Designing a nanobody against a Nostoc VapC toxin

The target was a VapC family toxin from a type II toxin-antitoxin system of an unclassified Nostoc, possibly a single domain of the protein: MKQRVIIDTGPLVAFINRREHLHAWVINTLATIEQPLLTCEAVIVETCFLLRNIYGGQETVMSLVDEGKILISMCLSEEVAVIKELLRQYQSVPM

The starting binder was a 125-residue nanobody (VHH): QVQLVESGGGLVQTGGSLRLSCAASGRTDDIYAMGWFRQAPGKEREFVSSIDIAGLLTFYANSVKGRFTISRDNAKNTVYLQMNSLKAEDTAVYYCAAGEDVVGIFRGSKLVDYWGQGTQVTVSS

The two are predicted to dock like this:
Amino acid sequence: MKQRVIIDTGPLVAFINRREHLHAWVINTLATIEQPLLTCEAVIVETCFLLRNIYGGQETVMSLVDEGKILISMCLSEEVAVIKELLRQYQSVPM
Amino acid sequence: QVQLVESGGGLVQTGGSLRLSCAASGRTDDIYAMGWFRQAPGKEREFVSSIDIAGLLTFYANSVKGRFTISRDNAKNTVYLQMNSLKAEDTAVYYCAAGEDVVGIFRGSKLVDYWGQGTQVTVSS
């Protein structure tokens, strides 16, 4: 069974920017996870924006994608399907 | 203090292979990248390859791409450089390098925090 790990903007920024509070934790956690990491274009764009003032930050993000370490493979339709299923589950539990 | 110990250098014929090892010891908690530089006589020390502890940032100098492979054993804090299809121009002292920064790694020797003592690689025809 192929393991699928999705990376979001926060962890990706924390991996690259050594000044992030969780920098060490993210690096050590990612060392235990099989590549490639999955993400979407919006995450890559946001990450590059947040790293605009970090030496080599944007180039590093691009290298991760170019070398296949991060794969842009998620689309909105897949996310919507997951969200709809979660909403269906919670409709049966009144609050 | 971090100590880097290289091994695996030696004499090999053109087209041959060697595997270099570098073991890190001491206070390694903040070492997030390791790699290799080399220096031929009369030349500046040049970047060869690097890898971070997550294995996400792997870089090679253009002169060694496709021939050299870097890998890391996190349990042993050891990096390896598999050198295949060796050429006379690969003759140099190879230095292990380690850094606390995964970004801006090792392309400039100024960004290296720790150096090994070096191991000689000699490629003869």
């Amino acid at each position: 069974m192929k393991q699928r790990v999705i990376i979001d903007t926060g962890p990706l920024v924390a991996f690259i920017n050594r000044r992030e509070h969780l920098h060490a934790w993210v690096i050590n956690t990612l060392a235990t996870i099989e590549q490639p990491l999955l993400t979407c274009e919006a995450v890559i764009v946001e990450t590059c924006f947040l790293l605009r003032n970090i030496y080599g930050g944007q180039e590093t993000v691009m290298s991760l994608v170019d070398e296949g370490k991060i794969l842009i493979s998620m689309c909105l339709s897949e996310e919507v399907a997951v969200i709809k299923e979660l909403l269906r589950q919670y409709q049966s539990v009144p609050m | 203090q971090v100590q880097l110990v290289e091994s695996g250098g030696g004499l090999v014929q053109t087209g041959g292979s060697l595997r270099l090892s570098c073991a890190a010891s001491g206070r390694t908690d903040d070492i997030y990248a390791m790699g290799w530089f080399r220096q031929a006589p009369g030349k500046e020390r040049e970047f060869v390859s690097s890898i971070d502890i997550a294995g996400l940032l792997t870089f090679y100098a253009n002169s060694v791409k496709g021939r050299f492979t870097i890998s890391r054993d996190n349990a042993k804090n050891t990096v390896y450089l598999q050198m295949n299809s060796l050429k006379a121009e690969d003759t140099a002292v190879y230095y292990c390098a380690a850094g606390e920064d995964v970004v801006g790694i090792f392309r400039g020797s100024k960004l290296v925090d720790y150096w090994g003592q070096g191991t000689q690689v000699t490629v003869s025809s």

The site combined a largely hydrophobic surface with a polar rim. In CDR2, binder A54 lay against target L30 and A31, binder L56 against target F15, L30, Q35 and L37, and binder L57 against target F15, T60 and L64. Y32 in CDR1 covered target H23 and I27, while CDR3 reached target I16 and R18.

Every structure, and every gain, loss or tie described here, was computed rather than measured. Residues are numbered sequentially along each chain, not by an antibody scheme. Changes always refer to the binder, and each round was compared with the incumbent, the best design up to that point.

Round 1. T58I+V103T was predicted to stabilize the complex and became the incumbent. In CDR2, T58 had grazed target E67 and K69, and isoleucine grazed only K69. In CDR3, V103 had rested on target I16, whereas threonine, similar in shape but bearing a hydroxyl, rested on T60. These modest shifts did not reveal which change helped.

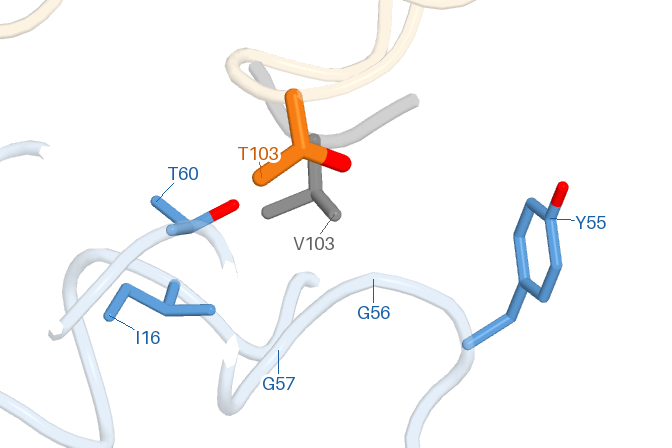
V103T near target I16, Y55 and T60, with the old side chain gray, the new one orange and target residues blue. In every panel, a dashed line is a polar contact in that particular model; only those that persist from model to model count as bonds in the text.

Round 2. G108E left predicted stability about the same, and the incumbent stayed. This CDR3 glycine had no lasting contact, while glutamate accepted a hydrogen bond from target Y55. Elsewhere, binder D101 gained contact with target R18, and binder V102 lost target I27. An exposed hydrogen bond competes with water, which may explain the lack of net benefit.

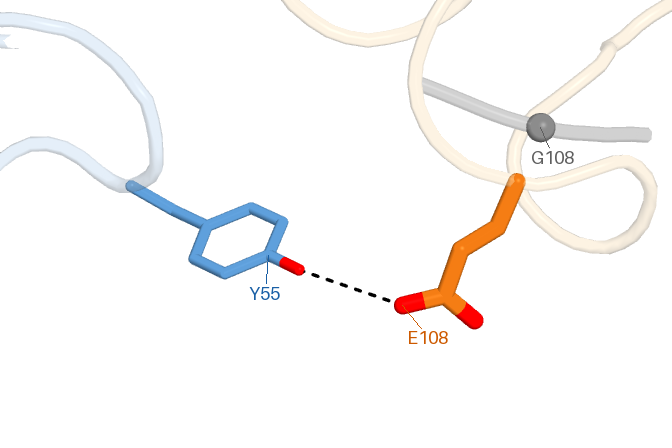
G108E beside target Y55.

Round 3. L56W+L111M was expected to give a weaker binder and was dropped. Tryptophan kept the leucine's target partners, added I33 and K69, and hydrogen-bonded to the backbone of L30. In CDR3, methionine lost the faint contact of L111 with target Y55. More contact did not mean a better design: the indole may have been too bulky, although L111M could also have been responsible.

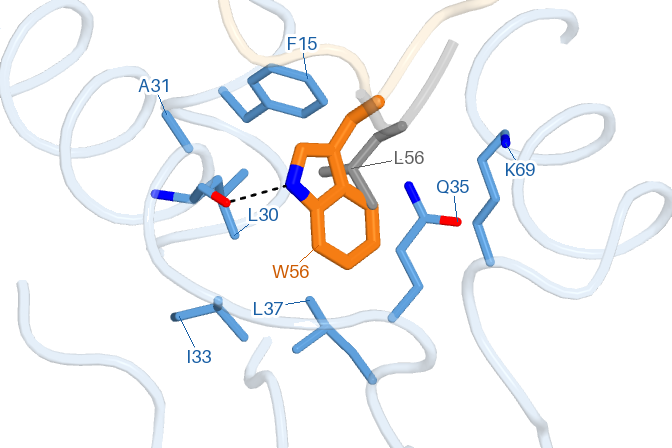
L56W among target F15, L30, I33, Q35, L37 and K69.

Round 4. Y32F+G55S+L56F+L57F was predicted to destabilize the complex severely and was discarded. The binder could no longer be placed reliably, so its new contacts were unknown. Previously, Y32 had covered target H23, A24 and I27, the G55 backbone had hydrogen-bonded to target Q35, and both leucines had met target F15. Adjacent aromatic rings might have crowded that surface, or serine might have disfavored a backbone shape open to glycine.

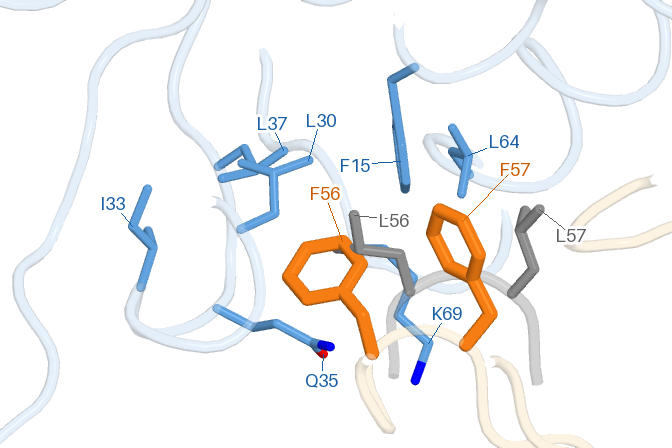
L56F and L57F with target F15, L30, L37 and L64.

Round 5. With F106L, the design was expected to be a weaker binder, so the incumbent remained. The CDR3 phenylalanine had only brushed target T60, and leucine made no persistent contact. The binder's E100 backbone gained a hydrogen bond to target R18, while its V102 left target I27. So slight a direct contact hardly explained the loss; the ring may have supported the loop's shape.

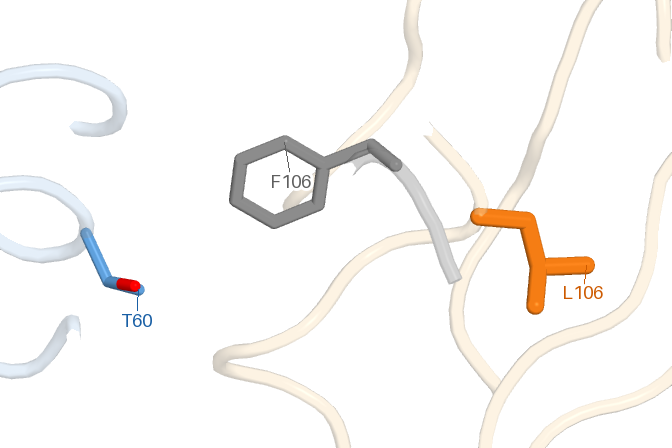
F106L near target T60.

Round 6. L57V+I105A+G108E was predicted to stabilize the complex, and all three changes were carried forward. Valine retained the leucine's contacts with target F15, T60 and L64. In CDR3, A105 reached target Y55, which isoleucine had not, and E108 both lay against that tyrosine and hydrogen-bonded to it.

New backbone hydrogen bonds joined binder A54 to target Q35 and binder G104 to target T60. Binder T103 moved from target T60 to G56, and binder V102 lost its hold on target I27. Since G108E alone had been neutral, the smaller side chains plausibly let the loops settle closer, perhaps with help from the glutamate.

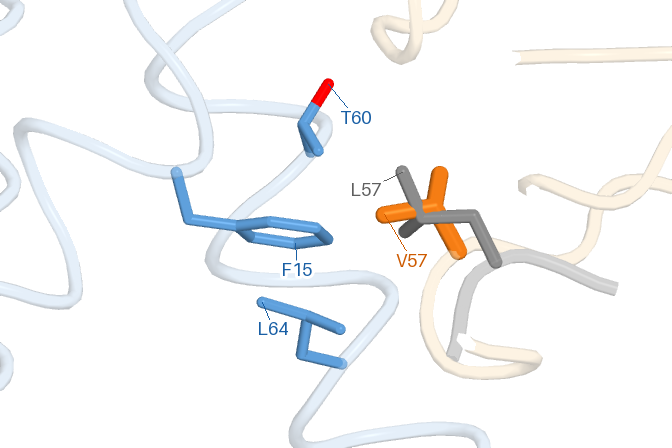
L57V against target F15, T60 and L64.

Round 7. G104A was expected to make a stronger binder and gave the next incumbent. Alanine preserved the backbone hydrogen bond to target T60 and added contact with target G56 and E59. Here the gain belonged to a single change. The methyl group probably filled a small gap, and it may also have reduced the flexibility of CDR3.

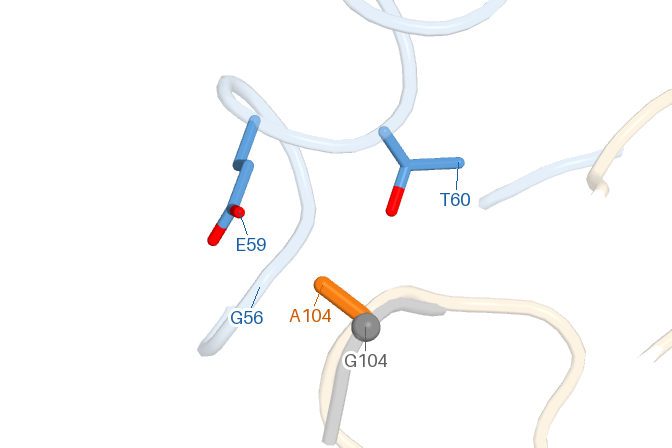
G104A beside target G56, E59 and T60.

Round 8. A large destabilization was predicted for Y32W+A54V+T103N+A104N, which was set aside. W32 met target A24 and I27 as tyrosine had. V54 extended to target F15 and I27 but lost the backbone hydrogen bond to Q35. N103 traded contact with target I16 for a hydrogen bond to the Y55 backbone, and N104 kept target G56 and T60 but lost E59. Binder I53 also parted from target I27, and binder V57 from target L64. Every replacement was larger, suggesting crowding without identifying a culprit.

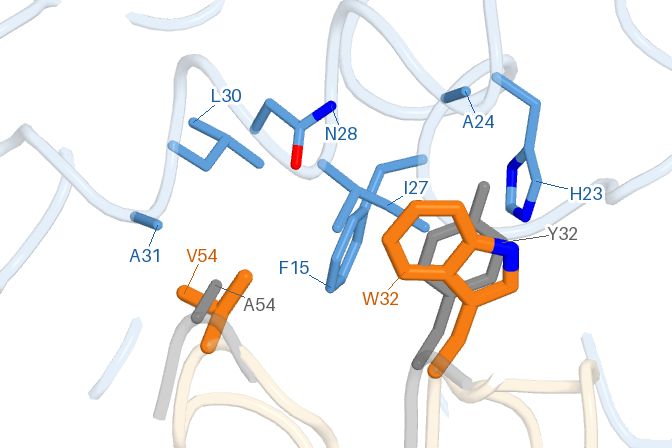
A54V and Y32W near target F15, A24, I27, L30 and A31.

Round 9. L56R was predicted to destabilize the complex sharply and was not kept. Leucine had nestled among target F15, L30, Q35 and L37; with arginine, no dependable binding arrangement emerged. The likely reason was the cost of bringing a long, charged side chain into mostly nonpolar surroundings.

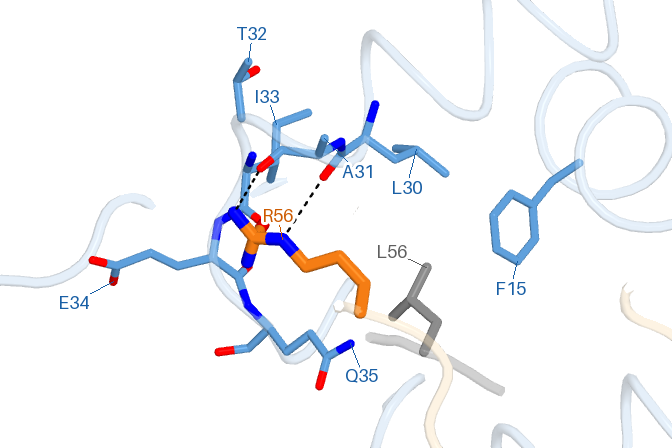
L56R with target F15, L30, I33 and Q35.

Round 10. Y32H+I58F+A104V+E108D was expected to be a weaker binder, leaving the incumbent in place. H32 and V104 kept their predecessors' contacts, and F58 leaned more firmly on target K69. Aspartate, a methylene shorter than glutamate, no longer reached target Y55. Binder A54 also lost its hydrogen bond to target Q35, and binder F59 its contact with target S63. These losses may have outweighed the added bulk, but the changes could not be separated.

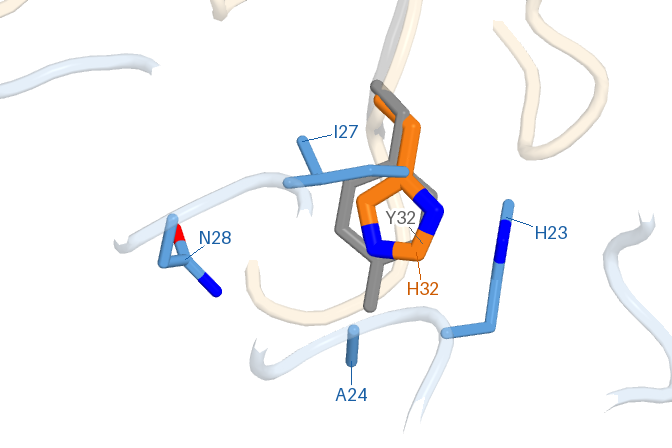
Y32H near target H23, A24, I27 and N28.

Round 11. Y32R+D101S+R107G was predicted to destabilize the complex greatly and was rejected. R32 left target A24 and I27 and hydrogen-bonded to H23, bringing its positive charge close to target R18. In CDR3, S101 skimmed target I16 where aspartate had skimmed R18, and G107 abolished a salt bridge with target E59. Despite new hydrogen bonds elsewhere, binder A54 lost target L30 and Q35. A poorer match of charges was a plausible contributor.

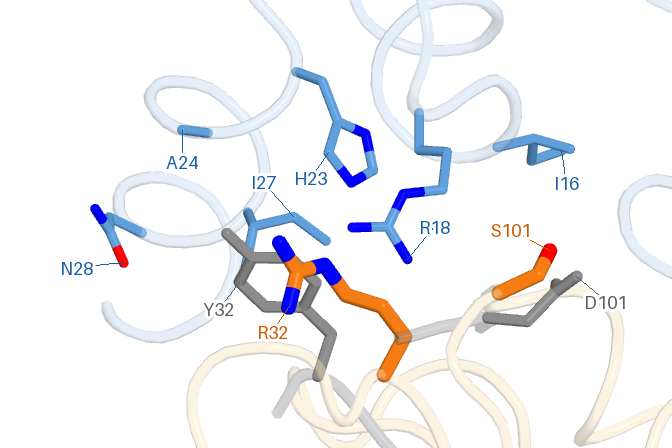
Y32R and D101S near target I16, R18, H23 and I27.

Round 12. A much weaker binder was expected from Y32G+D52S+I53M+A54V, and the incumbent stood. The position of the binder became too uncertain for contacts to be read. Beforehand, Y32 and I53 had shared target I27, D52 had lightly touched target F15, and A54 had sat against target L30 and A31. Removing the tyrosine while reshaping CDR2 may have disrupted this whole patch.

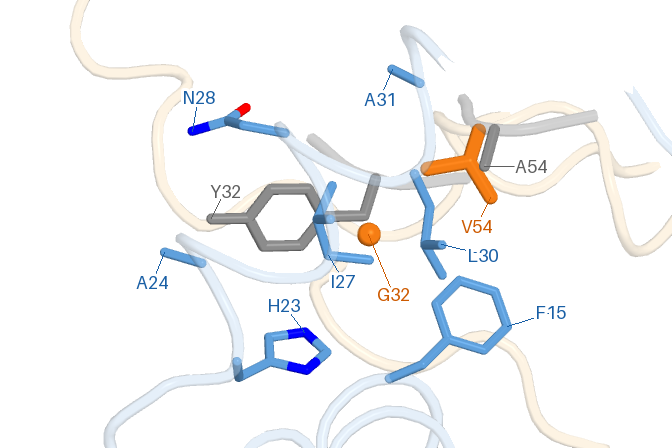
A54V and Y32G with target F15, I27, L30 and A31.

Round 13. Y32R+I58S was predicted to destabilize the complex and was not adopted. This time R32 lay along target A24 and I27, much like tyrosine. S58 replaced a marginal contact with target K69 by side-chain and backbone hydrogen bonds to target E67. CDR2 gained further contacts, while binder L111 lost target Y55. The contacts did not clearly explain the decline.

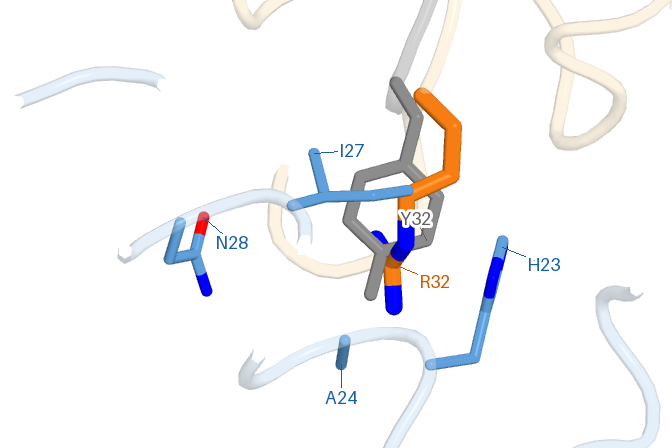
Y32R beside target H23, A24, I27 and N28.

Round 14. For G55L+L56I+V57R, the prediction was a heavily destabilized complex, and the changes were abandoned. No trustworthy placement of the binder was found. The replaced residues had supplied a backbone hydrogen bond to target Q35 and the hydrophobic cover over target F15, L30, L37 and L64. Arginine probably suited that surface poorly, though losing the glycine or moving the branch point at position 56 could also have mattered.

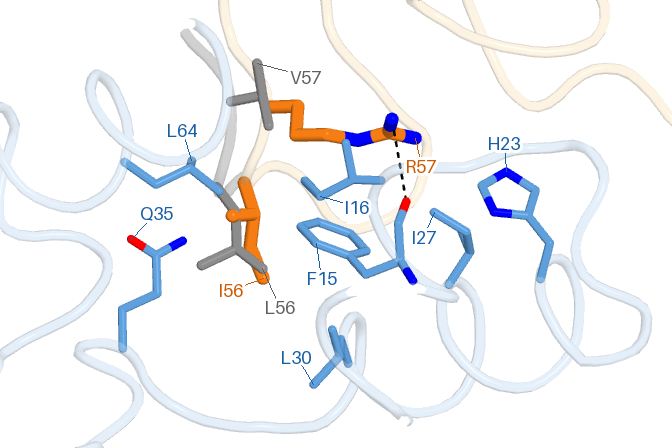
L56I and V57R with target F15, L30, Q35 and L64.

Round 15. A54V+V57L was expected to yield a far weaker binder and was discarded. L57 made the same contacts as valine. V54 kept the alanine's partners and added target F15 and I27, but binder I53 lost target I27, and binder L56 lost target L30 and L37. Because earlier incumbents had accommodated L57, suspicion fell mainly on V54, which may have wedged its neighbors away. It had not, however, been tested alone.

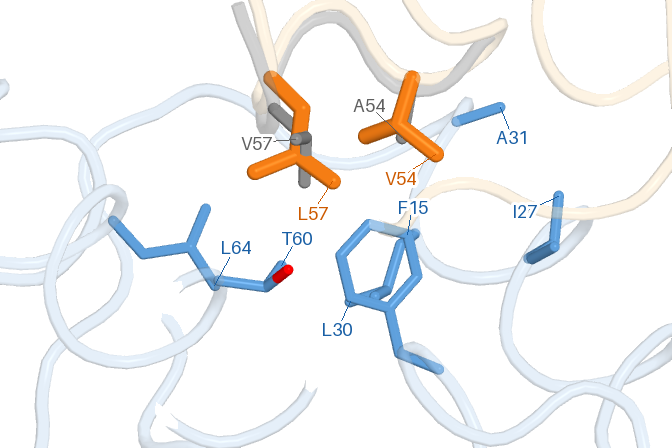
A54V and V57L among target F15, I27, L30, A31, T60 and L64.

Round 16. Y32N+E100R+R107K+L111F was predicted to stabilize the complex and took over as incumbent. N32 kept target I27 but gave up A24. K107 preserved the salt bridge to target E59, and F111 replaced leucine against target Y55, where aromatic rings can interact favorably. R100 lost the glutamate's salt bridge and lay against target R18 despite their like charges. However, binder D101 now formed a salt bridge with R18, which may have compensated. No single change could be credited.

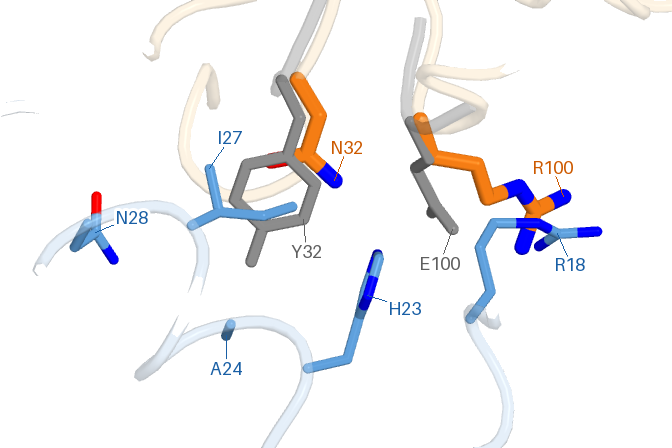
Y32N and E100R near target R18, H23 and I27.

Round 17. V102R was expected to make a much weaker binder, and the incumbent was retained. This CDR3 valine had lightly touched target F15, I16, I27 and T60, while arginine found no stable partner. Binder N32 lost target I27, binder A54 lost target L30, and binder G55 lost its hydrogen bond to target Q35. A large, charged group probably could not fit the valine's space and shifted the binder.

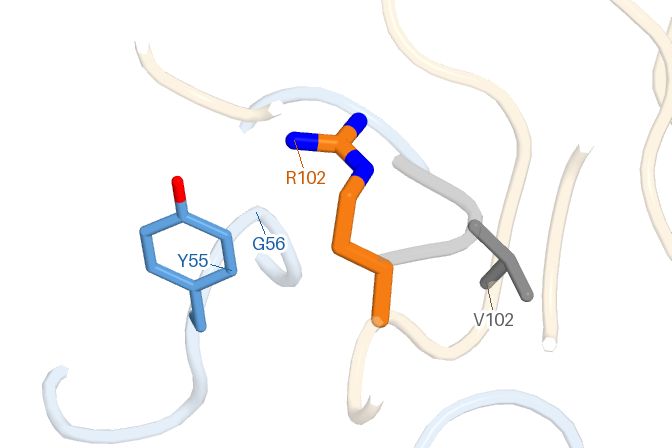
V102R near target Y55 and G56, with the old binder superimposed on the new pose.

The best design overall came from round 16. It had a confidently modelled interface and was expected to be a far stronger binder than the start, carrying Y32N+L57V+T58I+E100R+V103T+G104A+I105A+R107K+G108E+L111F.

Its sequence was: QVQLVESGGGLVQTGGSLRLSCAASGRTDDINAMGWFRQAPGKEREFVSSIDIAGLVIFYANSVKGRFTISRDNAKNTVYLQMNSLKAEDTAVYYCAAGRDVTAAFKESKFVDYWGQGTQVTVSS

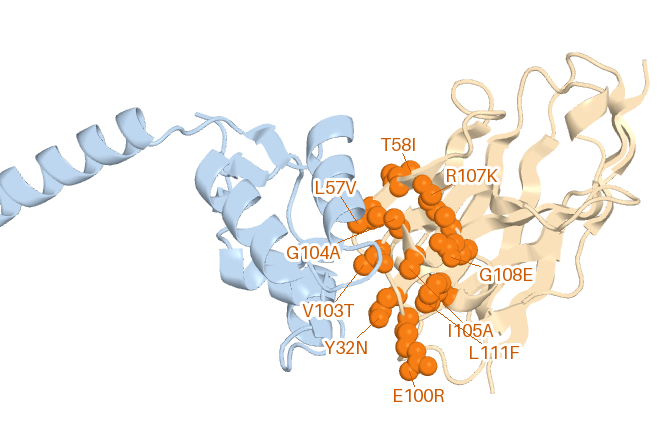
The final complex, with the target pale blue, the binder pale orange and side chains that differ from the start as orange spheres.

For this target, the predictions favored a compact hydrophobic CDR2 over the surface around target F15, L30, L37 and L64. That meant isoleucine at binder position 53, alanine at 54, glycine at 55 with its backbone bonded to target Q35, leucine at 56 and valine at 57. Beside this patch, asparagine at binder position 32 sufficed to touch target I27.

In CDR3, they favored small residues close to the target: valine at 102, threonine at 103, and alanines at 104 and 105, with A104 the only gain shown in isolation. Around the rim, the best design paired binder D101 with target R18 and binder K107 with target E59, and set binder E108 and F111 against target Y55. Binder F106 was worth keeping despite its minimal contact.

The clearest things to avoid were arginines at binder positions 56 and 102. Added bulk at positions 54 to 57 also accompanied predicted losses, though always alongside other changes. Extra contacts and hydrogen bonds were no guarantee of improvement, and the predictions favored additions that left the hydrophobic center undisturbed.